Researcher: The target is the DRBM domain of Ribonuclease 3 from Bordetella pertussis: DAKTLLQEFLQGRKLALPQYTVVATHGAAHSQQFEVECAIPALEIKIVAPGASRRAAEQSAAKVALEAAQA

The starting binder is a nanobody, numbered sequentially along its chain: QVQLVESGGGLVQPGGSLRLSCAASGRLFRFTAINWVRQPPGKGLEWVSGIYGGIGEKVYADSVEGRFTIIRDNDKKMVYLQMTSLKTEDTAVYYCAKDLAVYNGDLTGFDSEGQGTQVTVSS

A model of the two together, with the target as the first chain:
Amino acid sequence: DAKTLLQEFLQGRKLALPQYTVVATHGAAHSQQFEVECAIPALEIKIVAPGASRRAAEQSAAKVALEAAQA
Amino acid sequence: QVQLVESGGGLVQPGGSLRLSCAASGRLFRFTAINWVRQPPGKGLEWVSGIYGGIGEKVYADSVEGRFTIIRDNDKKMVYLQMTSLKTEDTAVYYCAKDLAVYNGDLTGFDSEGQGTQVTVSS
Repeated sequence: DAKTLLQEFLQGRKLALPQYTVVATHGAAHSQQFEVECAIPALEIKIVAPGASRRAAEQSAAKVALEAAQA
Repeated sequence: QVQLVESGGGLVQPGGSLRLSCAASGRLFRFTAINWVRQPPGKGLEWVSGIYGGIGEKVYADSVEGRFTIIRDNDKKMVYLQMTSLKTEDTAVYYCAKDLAVYNGDLTGFDSEGQGTQVTVSS
């Protein structure tokens, strides 16, 4: 999964692991969206992504963060 | 880092249309979530719409859904807010902001580098 791939990418470069934070929940009670920030301080990367659950938002943020790290 | 500057505000009649622009800089623009936030006269900040990095999922506040469209152009490093069917209650200073979290009218992590752009909807 994206979180594992990002962890392996960073470990291979001897960089600190990503930090995941739920930064918001919004929307109506029956259609909540979670927003998670994936931060990689050594690379100055901070990605916010949404998901219907904390886990889904974390995976989405990790995927975009990995793309940013490879750019 | 990503830096943001708003423009495109103006005076418009109810029912009218207006497009706001958010000019961005920085190599990570295409990965950065961008939000529009507004401050009506004498009131607190209100989140309006957001667009995420990556595949670019769009989200809208209930009060603007169906009337406003957020658009990202990665090549030009621009985010737009296309507003239609404007109402007097849309009157506000509009800001674009990166990596914003929105929570029930409180805007944790609000980080505007611009001075905003005024939208006035009035007869």

Modeller: Every structure and effect discussed here is a computed prediction, with no binding measurements behind it.

Researcher: The binder's Tyr52 hydrogen-bonds to target Glu35 and lies against Glu35, Val48, Ala49 and Pro50, while its Val102 grazes target Ala24, Thr25 and His26. How's binding affected by Tyr52→Leu/Val102→Tyr?

Modeller: Very negatively, in the prediction. The binder no longer has a reliable placement on the target. Losing the ring at 52 or adding bulk at 102 could be responsible, but this design can't separate them. The starting sequence remains our template, the best design so far.

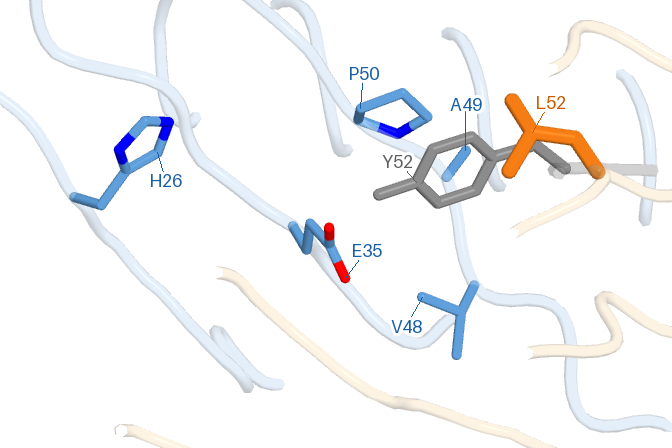
Tyr52→Leu, with the old side chain in gray, the new one in orange, and target His26, Glu35, Val48, Ala49 and Pro50 in blue. Only one of the repeated predictions is pictured each time, with dashes for its possible hydrogen bonds; the description keeps to bonds found in a majority of the models.

Researcher: Binder Gly54 just brushes target Val64 and Glu67. Does Gly54→Ala weaken binding?

Modeller: Yes, it is predicted to. Alanine makes the same faint contact with that helix, so its methyl gains nothing. The loop may need a backbone shape that glycine adopts more easily.

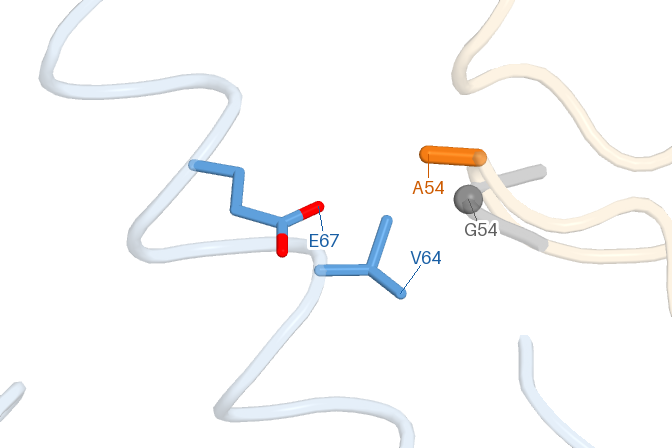
Gly54→Ala beside target Val64 and Glu67.

Researcher: Next door, binder Gly53 only skims target Val64. Say whether Gly53→Val raises binding.

Modeller: It doesn't; it lowers predicted binding. Valine finds no lasting partner and the binder shifts, bringing its Ile55 onto target Pro50 while its Ala101 leaves target Val23. A branched side chain probably distorts this loop, so both glycines stay.

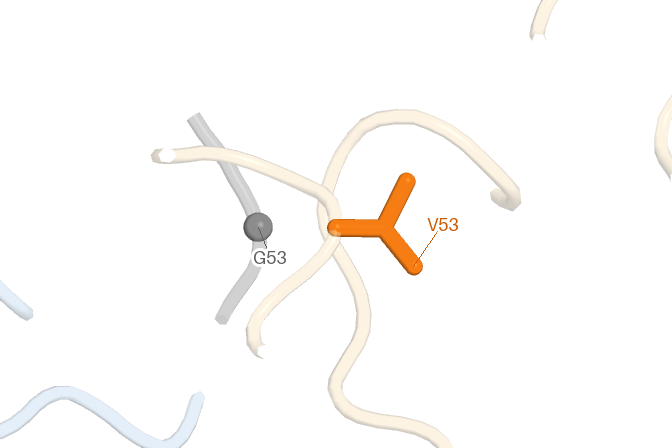
Gly53→Val, with no target residue near enough to be drawn.

Researcher: Binder Asp99 is in marginal contact with target Lys46 and Val48. How does Asp99→Ile change affinity for the target?

Modeller: It probably lowers it a great deal, and no convincing complex is predicted. Such faint contacts don't explain the loss. Aspartate may instead help shape the long CDR3 loop that it begins.

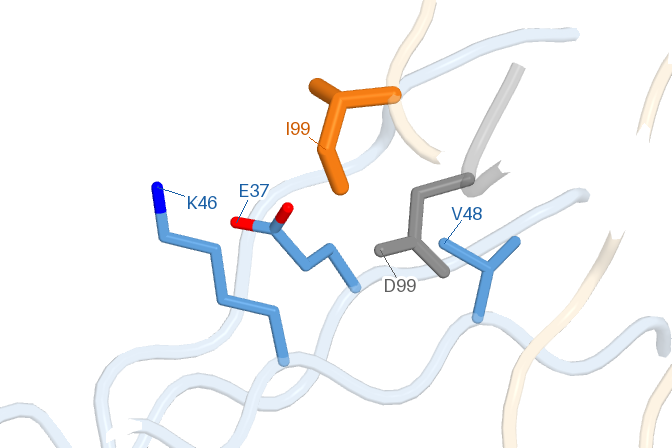
Asp99→Ile with target Glu37, Lys46 and Val48.

Researcher: Binder Ala101 rests on target Val23. Can Ala101→Arg be regarded as beneficial for engaging the target?

Modeller: No, it is predicted to be inconsequential. Arginine keeps the Val23 contact and forms a salt bridge with target Glu37, and binder Arg27 gains a hydrogen bond to the backbone of target Ala71. The cost of pulling these groups out of water may cancel the gain. The template is unchanged.

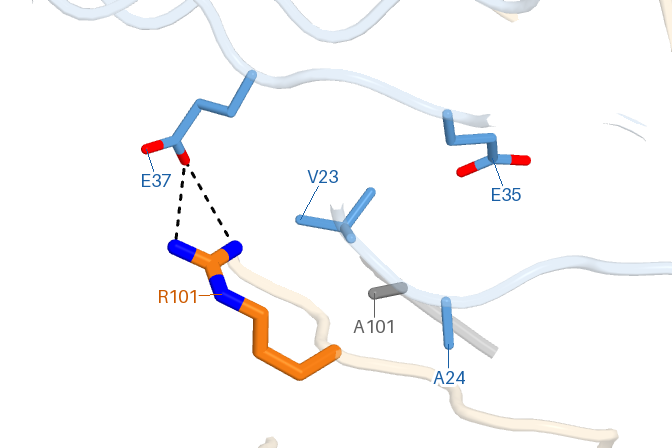
Ala101→Arg with target Val23, Ala24, Glu35 and Glu37.

Researcher: Binder Arg30 hardly reaches target Ala71. Is the Arg30→Trp design a poorer binder than the template?

Modeller: Yes, a far poorer one as modelled, with no dependable binding position. The old contact doesn't account for that. Perhaps the bulky indole disturbs the loop carrying binder Phe31, which sits against the target's helix.

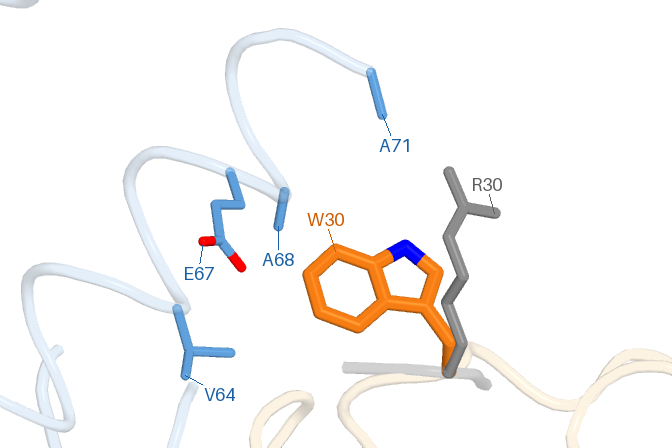
Arg30→Trp with target Val64, Glu67, Ala68 and Ala71.

Researcher: Binder Tyr52 still hydrogen-bonds to target Glu35 and covers Val48, Ala49 and Pro50, and binder Ala101 still meets target Val23. How's binding affected by Tyr52→Phe/Ala101→Arg?

Modeller: Positively, by prediction, and this becomes the template. Phenylalanine keeps the packing without the hydrogen bond, and arginine rests on Val23 with no salt bridge. Binder Gln1 now hydrogen-bonds to target Glu44, binder Glu57 meets target Pro50, and binder Asp99 comes near the like-charged target Glu37.

Since Ala101→Arg alone makes little difference, removing the hydroxyl seems to tip the balance, at least alongside arginine. A plain ring may suit this largely nonpolar patch better.

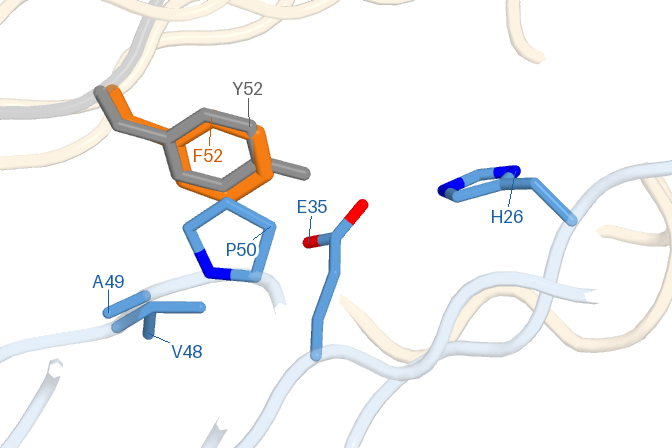
Tyr52→Phe with target His26, Glu35, Val48, Ala49 and Pro50.

Researcher: Binder Phe31 lies along the target's Val64, Glu67, Ala68 and Ala71. Does Phe31→Leu weaken binding?

Modeller: Yes, predicted binding drops sharply, and the binder's placement becomes uncertain. Leucine is hydrophobic too, so this face of the helix probably needs the reach and flat surface of the ring.

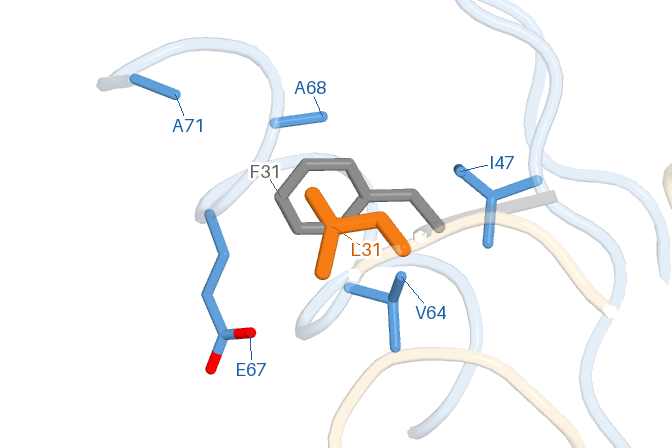
Phe31→Leu with target Ile47, Val64, Glu67, Ala68 and Ala71.

Researcher: Binder Phe52 covers target Glu35, Val48, Ala49 and Pro50. Say whether Phe52→Ile raises binding.

Modeller: It doesn't; it greatly lowers computed binding, leaving no well-defined complex. Isoleucine is shorter and branches near the backbone, so it likely can't spread across these strands as a ring does.

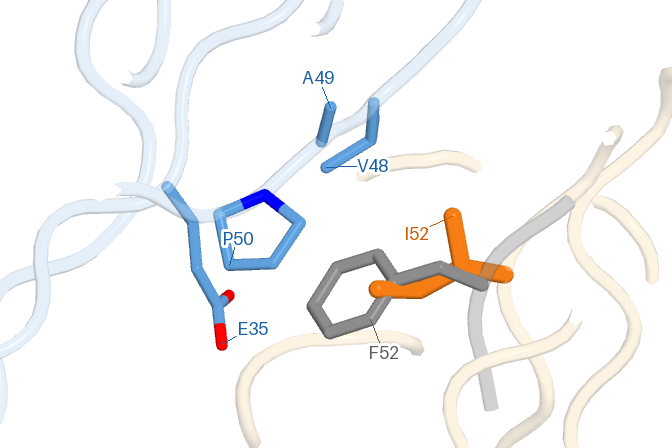
Phe52→Ile with target Glu35, Val48, Ala49 and Pro50.

Researcher: With Phe52 on that same patch, binder Tyr103 hydrogen-bonds to the backbone of target Val22 and leans on Val23 and Ala24. How does Phe52→Met/Tyr103→Phe change affinity?

Modeller: It is expected to lower it severely. No trustworthy arrangement of the two proteins emerges. The design gives up both the ring at 52 and the hydroxyl at 103, and either loss or both could matter.

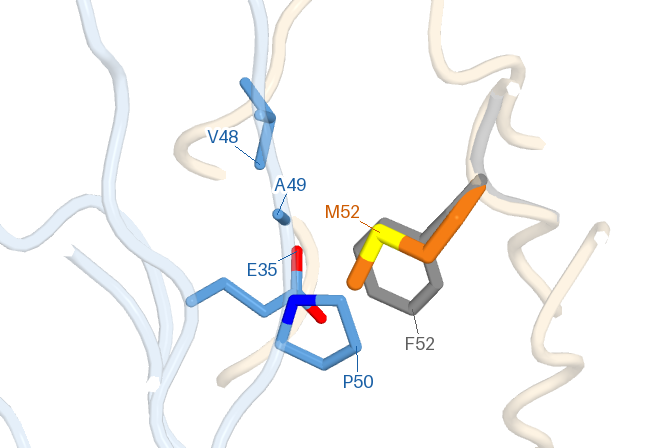
Phe52→Met, laid onto the template's pose, with target Glu35, Val48, Ala49 and Pro50.

Researcher: Binder Ala33 makes only glancing contact with target Val48. Can Ala33→Lys be regarded as beneficial?

Modeller: Yes, it is beneficial in the prediction, and it joins the template. Lysine lies against Val48 and forms a salt bridge with target Glu35. Elsewhere, binder Leu28 settles on target Ile45, while binder Gln1 loses its hydrogen bond to target Glu44. Lysine seems to suit this mixed surface, offering a hydrocarbon stem to the valine and a charged tip to the glutamate.

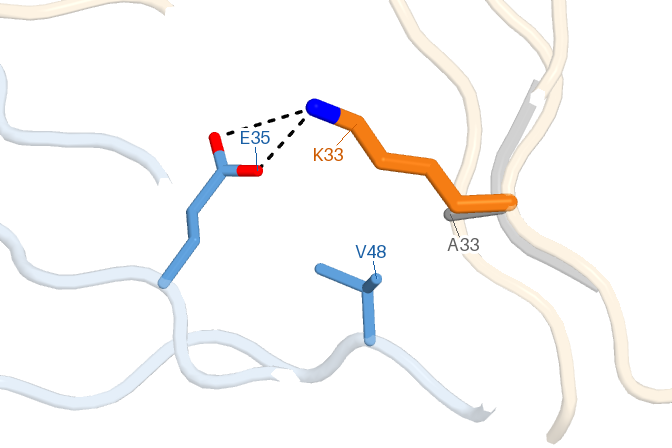
Ala33→Lys with target Glu35 and Val48.

Researcher: Take that Lys33, paired with target Glu35 and resting on Val48. Is the Lys33→Leu design a poorer binder than the template?

Modeller: Yes, a poorer one by prediction. Leucine keeps the Val48 contact but can't make the salt bridge, which suggests that the charge contributes beyond simply filling space. Lysine stays.

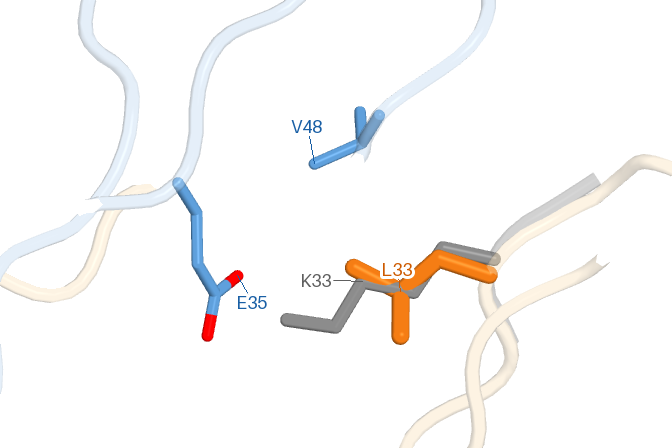
Lys33→Leu with target Glu35 and Val48.

Researcher: Binder Gly56 has no consistent contact with the target. How's binding affected by Gly56→Asp?

Modeller: Positively, as modelled, so the substitution is carried forward. Aspartate has no regular partner on the target either. However, its neighbour Ile55 now sits against target Ala49 and Val64, while binder Phe31 lets go of Val64. The benefit is probably indirect, through a loop shape that presents the isoleucine better.

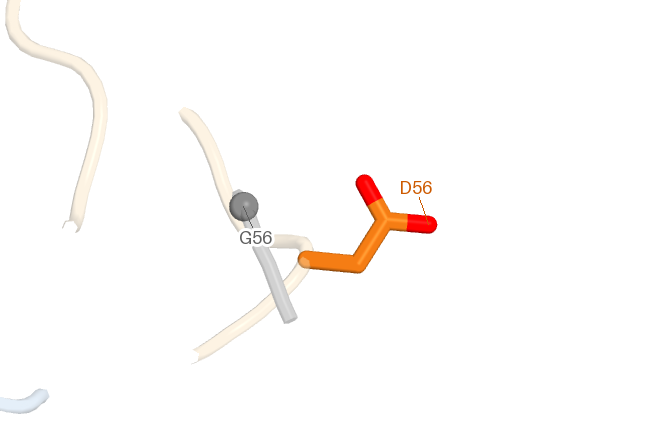
Gly56→Asp, with no target residue close enough to show.

Researcher: Back to binder Phe52, over target Glu35, Val48, Ala49 and Pro50. Does Phe52→Trp weaken binding?

Modeller: Yes, by a large predicted margin. Tryptophan touches the same residues, and binder Phe31 regains target Val64. But binder Trp47 leaves target His26, binder Glu57 leaves target Pro50, and binder Asn104 loses a backbone hydrogen bond to target Thr25. The larger ring may wedge the surrounding interface apart.

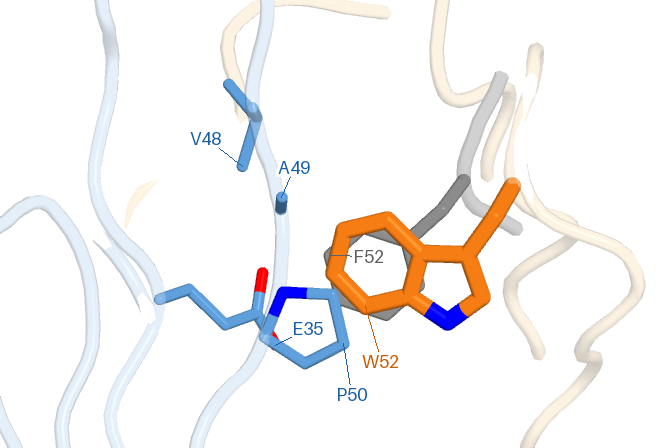
Phe52→Trp with target Glu35, Val48, Ala49 and Pro50.

Researcher: Binder Asn104 hydrogen-bonds to target Thr25 through its backbone, and to Thr25 and Gln32 through its side chain. Say whether Asn104→Ser raises binding.

Modeller: It doesn't; predicted binding is about flat. Serine keeps the backbone hydrogen bonds and loses those of the side chain, so the backbone appears to do most of the work here. The template keeps asparagine.

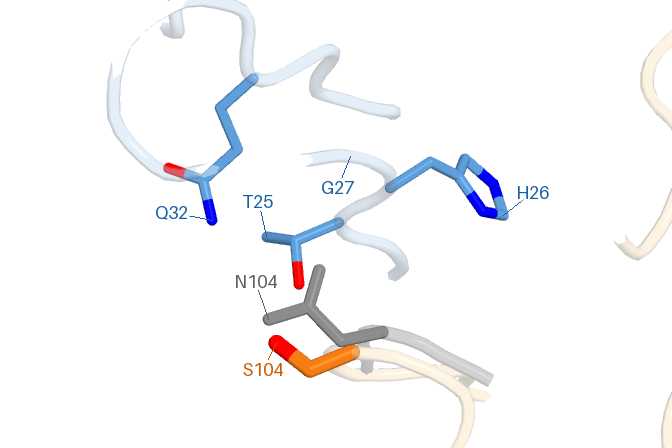
Asn104→Ser with target Thr25, His26, Gly27 and Gln32.

Researcher: Binder Phe52 lies on its patch beside target Glu35, and binder Arg101 on target Val23. How does Phe52→Tyr/Arg101→Lys change affinity?

Modeller: It probably lowers it, according to the prediction. Tyrosine keeps the packing and restores the hydrogen bond to Glu35, but lysine has no stable hold on the target. Binder Glu57 also leaves target Pro50, and binder Asn104 loses part of its hydrogen bonding to target Thr25. That fits the earlier preference for phenylalanine, although the lysine could equally be responsible.

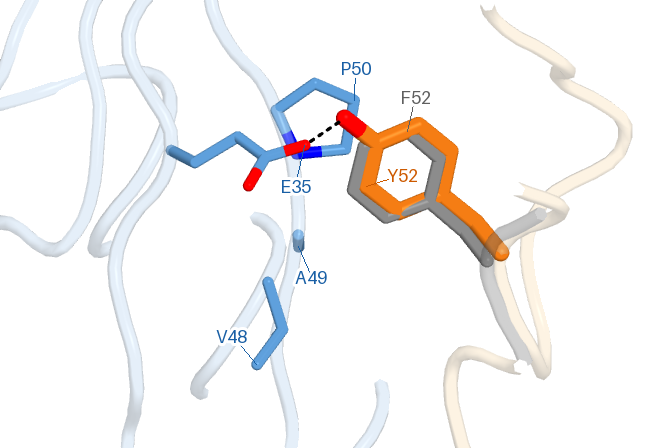
Phe52→Tyr with target Glu35, Val48, Ala49 and Pro50.

Researcher: Which design comes out best overall?

Modeller: The one carrying Ala33→Lys/Tyr52→Phe/Gly56→Asp/Ala101→Arg. Its interface is confidently modelled, and it is predicted to bind far better than the starting nanobody: QVQLVESGGGLVQPGGSLRLSCAASGRLFRFTKINWVRQPPGKGLEWVSGIFGGIDEKVYADSVEGRFTIIRDNDKKMVYLQMTSLKTEDTAVYYCAKDLRVYNGDLTGFDSEGQGTQVTVSS

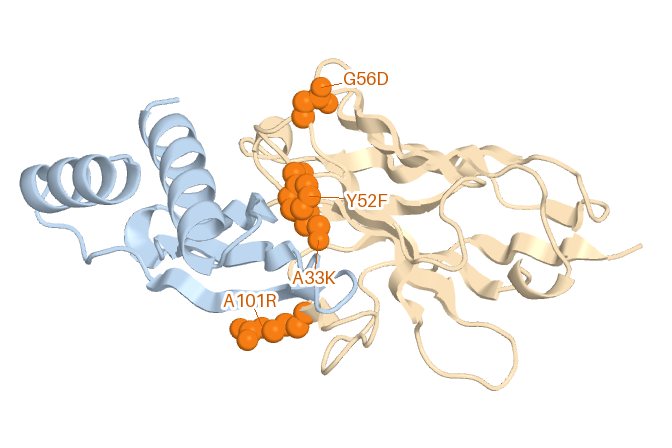
The whole final complex, with the target in pale blue, the binder in pale orange, and the side chains that differ from the start as orange spheres.

Researcher: So what does this target want from a binder?

Modeller: The predictions favor a six-membered aromatic ring at binder position 52, over target Glu35, Val48, Ala49 and Pro50, and another at 31, against target Ile47 and the helix around Ala68. Phenylalanine does best of the residues tried at both. They also favor a long, positive side chain at 33 that crosses target Val48 to reach Glu35.

Along the target's strand from Val22 to Thr25, binder Val102 and Asn104 pair backbone to backbone, with Tyr103 and Arg101 adding packing. The side chain at 104 can shrink to serine, and arginine at 101 shows no benefit alone. Aspartate is favored at 56, perhaps because it helps seat Ile55.

The predictions argue against leucine at 31 or 33, aliphatic residues or tryptophan at 52, and adding side chains to the binder's Gly53 or Gly54. They also disfavor the hydrophobic replacements tried for its Arg30 and Asp99, even though those residues scarcely contact the target.